The target was NADH dehydrogenase [ubiquinone] 1 alpha subcomplex subunit 2.

Target sequence: MAAAVVRGLGSALAKNLREIRIHVCQTSAASKGTRDFVEQHYVDLKRANADFPILVRECSGVEARLWARYDLGKERSVSLDNMSVDQVAQSLHTLVQAKP

Starting nanobody sequence: QVQLVESGGGVVQPGRSLRLSCAASGSISNIRVMGWYRQAPGKQRELVASIRIRDGSTNYADSVKGRFTISRDNSKNTMYLQMNSLKPEDTAVYYCYAFTRKRESGGWLEFKVYWGQGTQVTVSS

Computed backbone of the complex, before any changes:
Amino acid sequence: MAAAVVRGLGSALAKNLREIRIHVCQTSAASKGTRDFVEQHYVDLKRANADFPILVRECSGVEARLWARYDLGKERSVSLDNMSVDQVAQSLHTLVQAKP
Amino acid sequence: QVQLVESGGGVVQPGRSLRLSCAASGSISNIRVMGWYRQAPGKQRELVASIRIRDGSTNYADSVKGRFTISRDNSKNTMYLQMNSLKPEDTAVYYCYAFTRKRESGGWLEFKVYWGQGTQVTVSS
Repeated sequence: MAAAVVRGLGSALAKNLREIRIHVCQTSAASKGTRDFVEQHYVDLKRANADFPILVRECSGVEARLWARYDLGKERSVSLDNMSVDQVAQSLHTLVQAKP
Repeated sequence: QVQLVESGGGVVQPGRSLRLSCAASGSISNIRVMGWYRQAPGKQRELVASIRIRDGSTNYADSVKGRFTISRDNSKNTMYLQMNSLKPEDTAVYYCYAFTRKRESGGWLEFKVYWGQGTQVTVSS
């Protein structure tokens, strides 16, 4: 499911978004799905969206969270705590489709 | 920088086996994942198999599960792809890749992906 979601996004990240940021704890169970998502899918995302900023920050104890920046400085975020890899992928898809 | 050197590709009949090798050198301490992508003519490059360096856990594309096995020799920094029961649909250029992760100041992560030059696998009668 996650791979299909990432494949479906293709090169479309920059159509609606200007940047994504991911905050993640390096060790917590709550961030495991987010860590796994990055390891498993960053390659395909970046290959399809080479000039698009995909920023990941690792901090001890932090809530796993996905931020999206749109035009005109508008941002949205969603918690990724305790999500599976598939749920993380779906959250990204939802943010890509949003019209803030 | 990471250099990846592939070997083992070739032409084989359906049902036969091949073993691909990928040797990594250079700044290899940051490698988190190694694996293989393939690209058939007219198709997009797809993940075939990957192996996580930390714990050896593996991931496979559905189309190769049960036929292909990825493994790694830590002492030689070499990764292998054993390809059994080859089918014409497996015909592609196979690319070794390495995914690196470096922690920068402030906790920001720098990711890079390194690619081998590719090795041709052709399965035809």

All structures and effects described here were predicted rather than measured, and real binding may differ.

## Mutant 1: position 101

The first mutant had methionine in place of the nanobody's Arg101, a CDR3 residue that formed a salt bridge with target Glu58. It was predicted to associate about as readily as the starting design, which remained the baseline. Met101 made no lasting contact, so the bridge seemed dispensable, perhaps because the nanobody's Arg103 also paired with that glutamate.

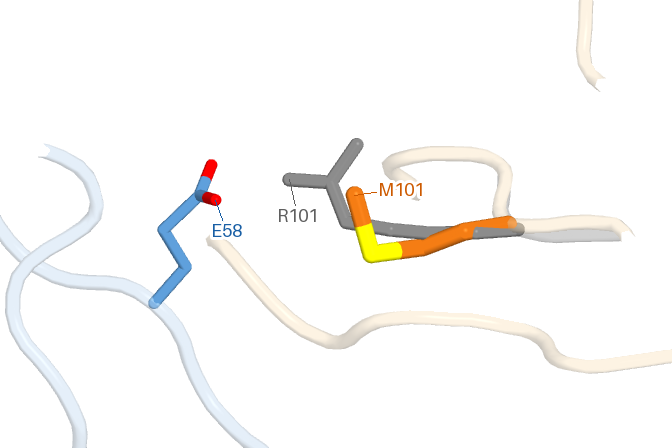
Methionine (orange) in place of Arg101 (gray), with target Glu58 (blue). Throughout, dashed lines are the polar contacts of just the one model drawn; the text counts only contacts that most of the models share.

## Mutant 2: positions 103, 109 and 111

CDR3 received methionine in place of Arg103, asparagine in place of Leu109 and tyrosine in place of Phe111. Arg103 had paired with target Glu58. Leu109 had rested against target Val56 and Glu58, hydrogen-bonding to the valine backbone to backbone, while Phe111 had contacted target Val38, Tyr42 and Val56.

With these mutations, predicted binding fell sharply. Met103 had no steady partner, Asn109 bonded to target Glu58, and Tyr111 took over the backbone bond to target Val56. The loop had apparently slipped along the target's strand, though no single mutation could be blamed.

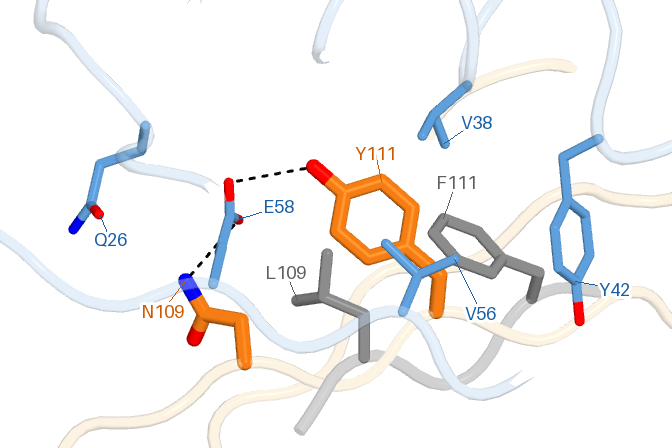
Tyrosine in place of Phe111 and asparagine in place of Leu109, with target Val38, Tyr42, Val56 and Glu58.

## Mutant 3: position 109

Next came proline in place of Leu109, the backbone partner of target Val56. The computed verdict was greatly reduced binding. Pro109 only grazed that valine, and the nanobody's Gly106 and Gly107 lost their backbone bonds to target Arg57 and Glu58. Proline lacks an amide hydrogen and restricts the backbone, which probably disrupted the strand pairing.

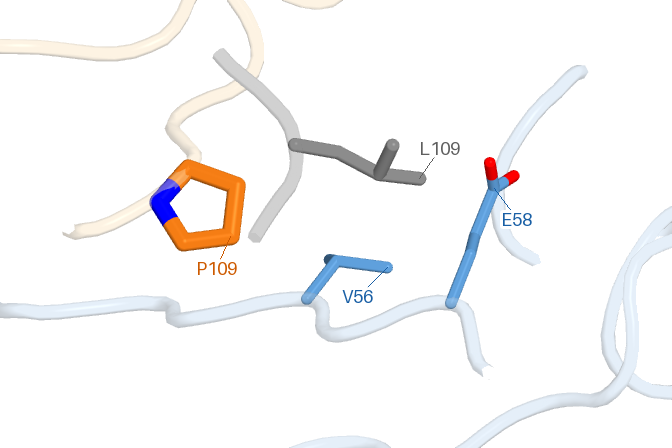
Proline in place of Leu109, with target Val56 and Glu58.

## Mutant 4: position 111

Alanine was modeled in place of Phe111, which lay against target Val38, Tyr42 and Val56, and it was predicted to impair binding severely. No reliable bound arrangement emerged. A methyl group was presumably too small to cover this hydrophobic patch between helix and strand.

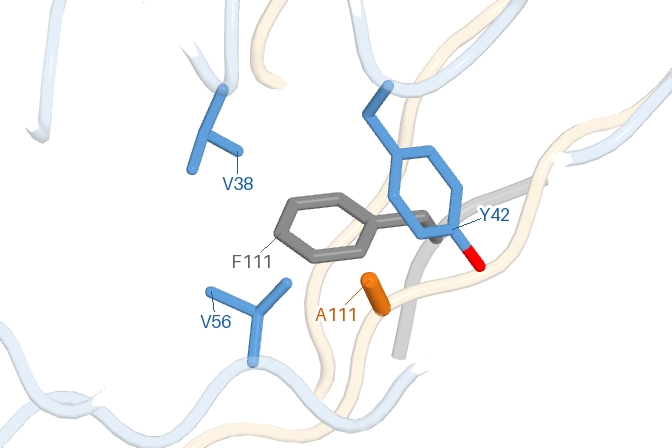
Alanine in place of Phe111, with target Val38, Tyr42 and Val56.

## Mutant 5: position 103

This mutant carried tyrosine in place of Arg103, a salt-bridge partner of target Glu58. Its predicted affinity was lower than the baseline's. Tyr103 hydrogen-bonded to the same glutamate, but the nanobody's Gly107 lost its backbone bond there. A neutral side chain may have anchored the loop less well than a charged one.

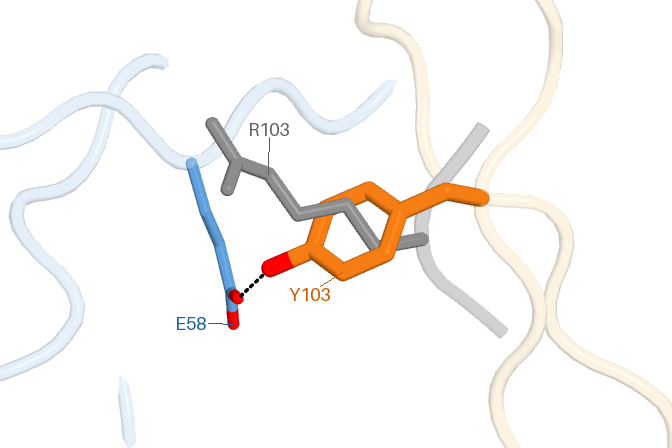
Tyrosine in place of Arg103, with target Glu58.

## Mutant 6: position 52

CDR2 received glutamine in place of Arg52, which formed salt bridges with Asp36 and Glu39 on the target's helix. Predicted affinity improved, and this mutant became the baseline. Gln52 only brushed target Asp36, Glu39 and Gln40, so the contacts did not explain the gain. A modeled salt bridge was evidently not always worth keeping.

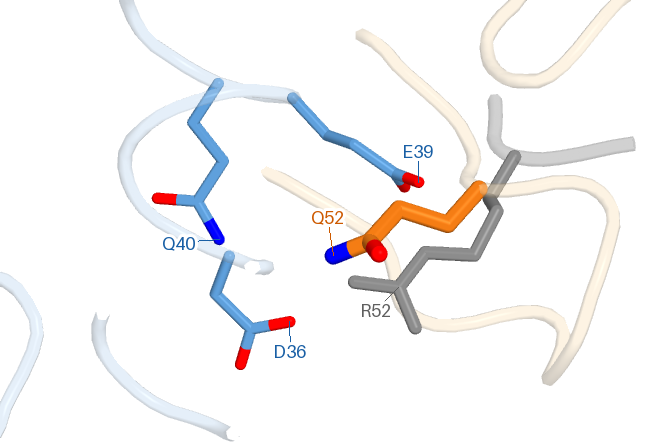
Glutamine in place of Arg52, with target Asp36, Glu39 and Gln40.

## Mutant 7: positions 97, 99 and 109

Three CDR3 mutations came together: glycine in place of Tyr97, tyrosine in place of Phe99 and alanine in place of Leu109. Tyr97 had skimmed target Val43, Phe99 had covered target Glu39, Tyr42 and Val43, and Leu109 had lain along the target's strand.

The mutant was expected to associate far less readily than the baseline and could not be placed with confidence. Losing bulk against both helix and strand was one possible cause, the added hydroxyl another.

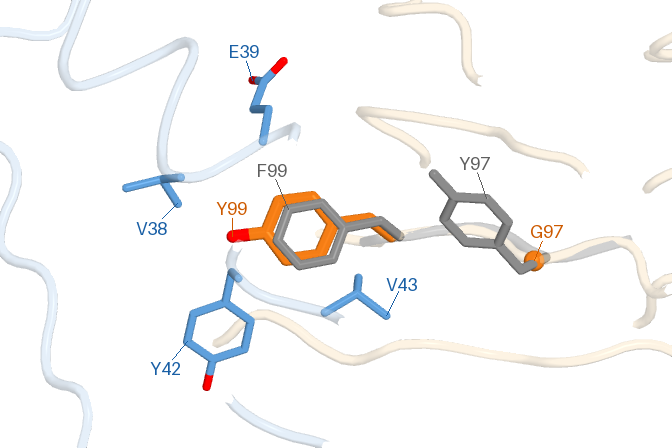
Tyrosine in place of Phe99 and glycine in place of Tyr97, overlaid on the earlier pose, with target Glu39, Tyr42 and Val43.

## Mutant 8: positions 104, 111 and 112

Here CDR3 had alanine in place of Glu104, leucine in place of Phe111 and asparagine in place of Lys112. Only Phe111 had made steady contact, at the target's hydrophobic patch. With all three installed, predicted binding rose, and they joined the baseline.

Leu111 still met target Tyr42 and Val56, while Ala104 and Asn112 stayed free. The nanobody's Tyr97 and Trp115 settled against target Val43, and its Val113 against target Tyr42. A smaller hydrophobic residue may have allowed a closer fit, but leucine was never tested alone.

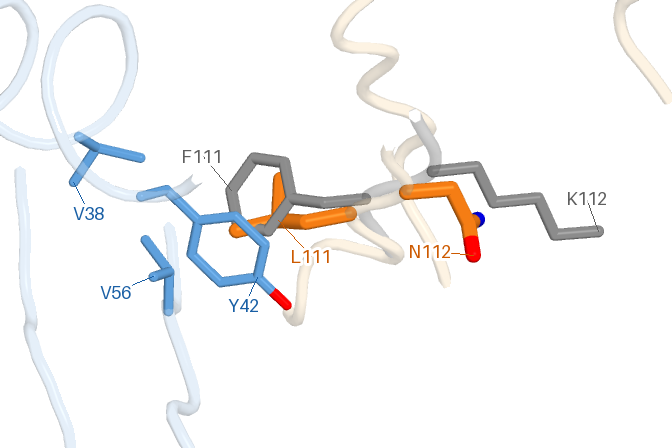
Leucine in place of Phe111 and asparagine in place of Lys112, with target Val38, Tyr42 and Val56.

## Mutant 9: position 109

Isoleucine was tried in place of Leu109, which contacted target Val56 and Glu58. The predicted verdict was much weaker binding. Ile109 kept the same packing partners and backbone bond, so the contacts offered no explanation. Branching next to the backbone may have fitted poorly here.

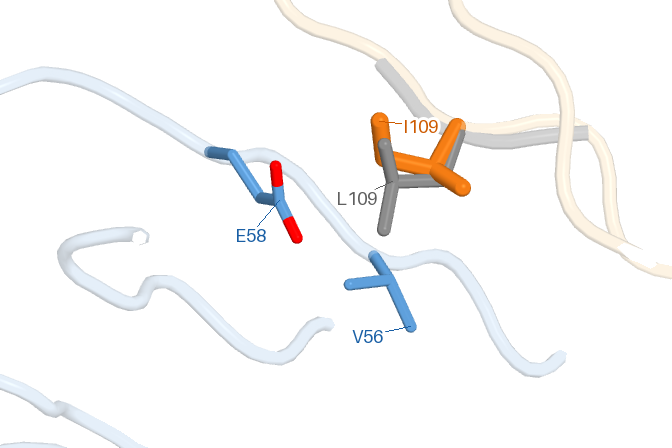
Isoleucine in place of Leu109, with target Val56 and Glu58.

## Mutant 10: positions 32, 99 and 106

This mutant combined isoleucine in place of Arg32 in CDR1, tyrosine in place of Phe99 and phenylalanine in place of Gly106 in CDR3. Arg32 had grazed target Glu39, Phe99 had pressed against the target's helix, and Gly106 had bonded through its backbone to target Arg57.

As modeled, the combination appeared to impair binding greatly, and it gave no trustworthy complex. Losing glycine's flexibility or making position 99 more polar could have contributed, but the effects were inseparable.

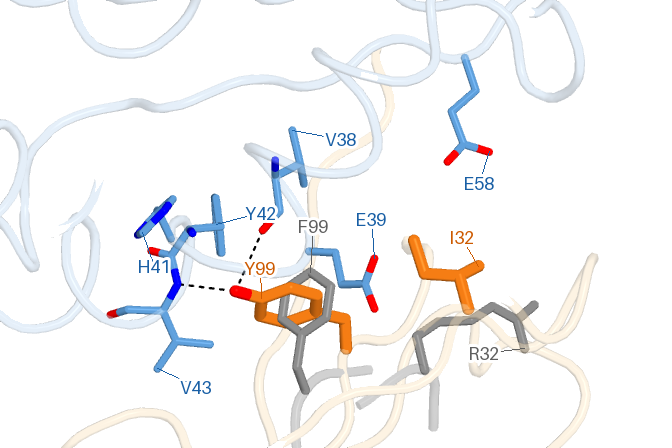
Tyrosine in place of Phe99 and isoleucine in place of Arg32, with target Glu39, Tyr42, Val43 and Glu58.

## Mutant 11: position 33

CDR1 received lysine in place of Val33, which sat against target Glu39. Computed affinity was far lower than the baseline's. Lys33 formed a salt bridge with that glutamate, but the nanobody shifted, and its framework Tyr37 lost hold of target Asp44. Accommodating the longer side chain probably cost more than the charge pair returned.

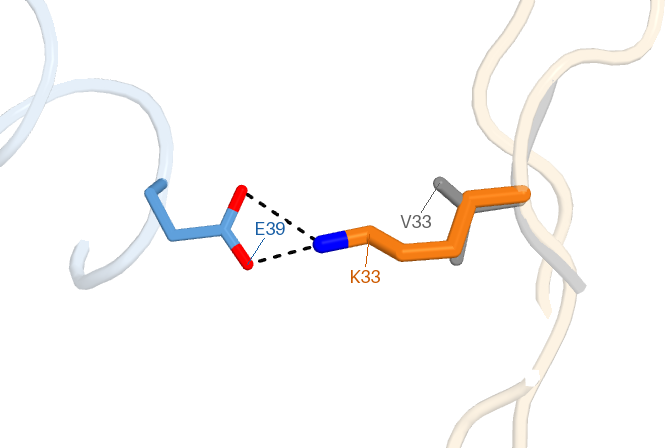
Lysine in place of Val33, with target Glu39 and the earlier nanobody overlaid on the new pose.

## Mutant 12: position 101

Proline went in place of Arg101, still paired with target Glu58. Predicted affinity declined steeply. Pro101 made no steady contact, the nanobody moved, and its Gly106 and Gly107 lost their bonds to the target's strand. Since methionine had removed the same salt bridge harmlessly, backbone restriction was the likelier cause.

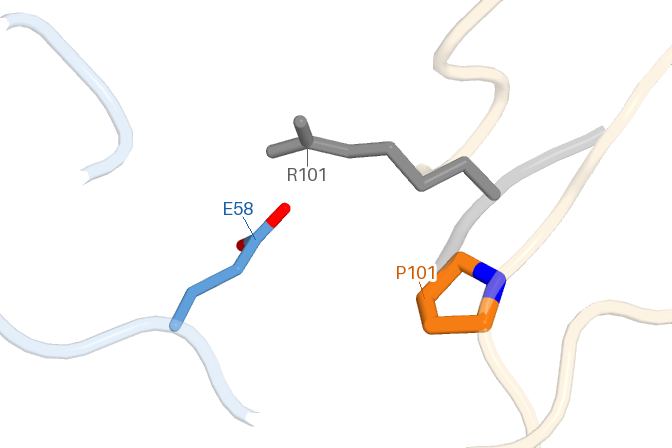
Proline in place of Arg101, with target Glu58.

## Mutant 13: positions 33, 109 and 113

The mutations were alanine in place of Val33 and arginine in place of both Leu109 and Val113. Val33 had touched target Glu39, Leu109 the target's strand, and CDR3's Val113 target Tyr42 and Val43.

This mutant was predicted to associate much less readily than the baseline. The nanobody shifted, Ala33 lost contact, and Arg109 made its backbone bond to target Glu58 instead of Val56, although Arg113 kept its neighbors. The altered pairing recalled mutant 2 and may have contributed.

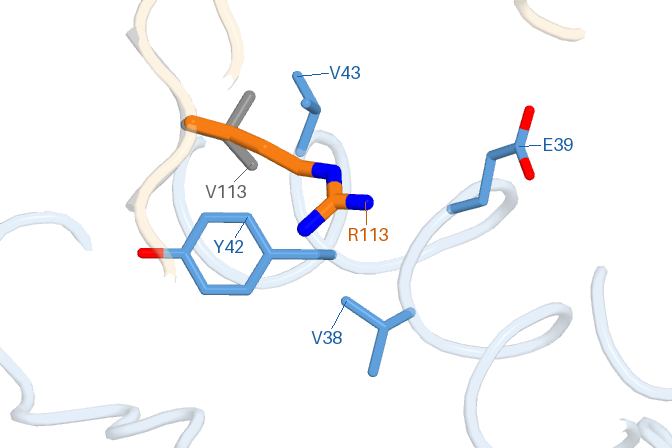
Arginine in place of Val113, with target Tyr42 and Val43 and the earlier nanobody overlaid on the new pose.

## Mutant 14: position 101

Methionine was again put in place of Arg101, the partner of target Glu58, now alongside the mutations from mutants 6 and 8. With it present, predicted binding rose markedly, giving a new baseline.

Met101 lay against target Glu39, the nanobody's Arg32 took up the bridge to target Glu58, and its Gln52 hydrogen-bonded to target Asp36 and Glu39. The intervening mutations probably enabled this arrangement, which showed why a neutral mutation could merit retesting.

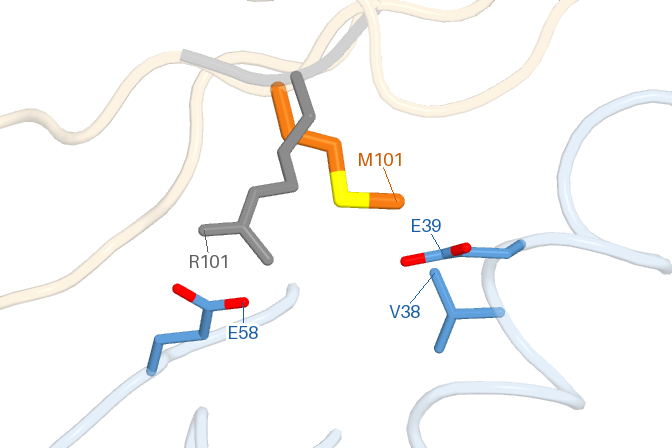
Methionine in place of Arg101, with target Val38, Glu39 and Glu58.

## Mutant 15: position 33

Tyrosine was tested in place of Val33, beside target Glu39. The modeled verdict was strongly reduced binding. Tyr33 hydrogen-bonded to that glutamate, but the nanobody's Arg32 and Gln52 lost their newly gained bonds. As with lysine, a larger residue seemed to win one interaction by displacing others.

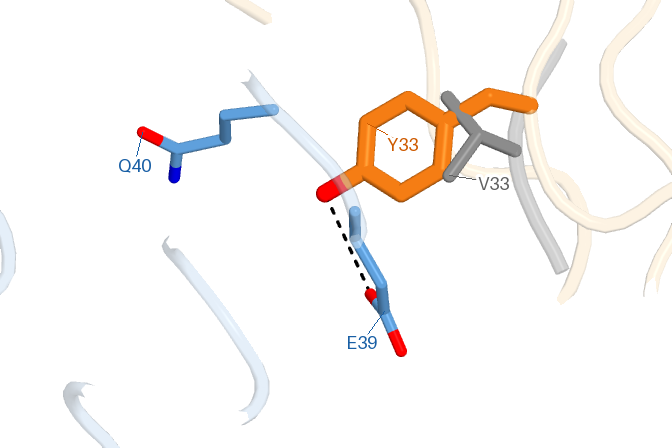
Tyrosine in place of Val33, with target Glu39 and Gln40.

## Mutant 16: position 99

Valine was modeled in place of Phe99, which by now covered target Val38, Glu39, Tyr42 and Val43, and it was expected to impair binding. Val99 scarcely reached target Val43, suggesting that it was too short to span the helix surface as the ring had.

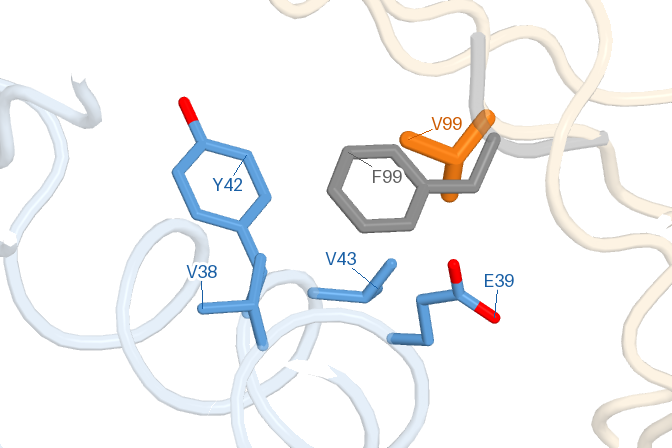
Valine in place of Phe99, with target Val38, Glu39, Tyr42 and Val43.

## What the predictions favored

Mutant 14 was the best design, predicted to bind far better than the starting nanobody. It carried Gln52, Met101, Ala104, Leu111 and Asn112.

Final sequence: QVQLVESGGGVVQPGRSLRLSCAASGSISNIRVMGWYRQAPGKQRELVASIQIRDGSTNYADSVKGRFTISRDNSKNTMYLQMNSLKPEDTAVYYCYAFTMKRASGGWLELNVYWGQGTQVTVSS

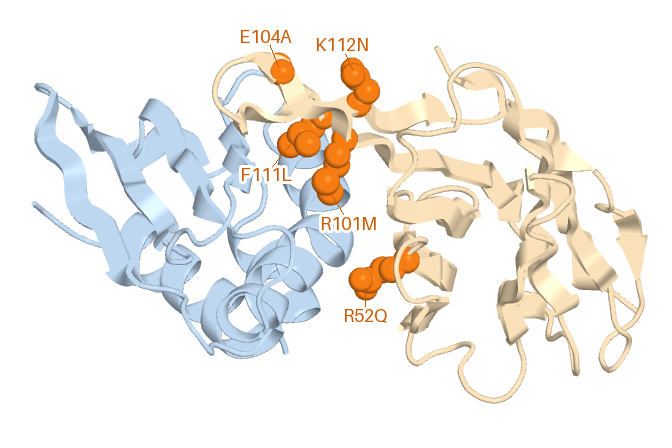
The final complex, with the target pale blue, the nanobody pale orange and its mutated side chains as orange spheres.

The predictions favored a CDR3 paired with the target's strand from Val56 to Glu58 through Gly106, Gly107 and Leu109, with Trp108 packed alongside. They also favored hydrophobic cover for target Val38, Tyr42, Val43 and Val56, supplied by the nanobody's Phe99, a leucine or phenylalanine at 111, and its Tyr37, Val113 and Trp115. Around target Glu39, they preferred a compact Val33, a neutral polar Gln52 and a flexible Met101, leaving the nanobody's Arg32 to pair with target Glu58.

They disfavored proline at 101 or 109, larger residues at 33, small ones at 99 or 111, and tyrosine at 103. Every mutant that replaced the nanobody's Leu109, even with isoleucine, was predicted to bind far more weakly.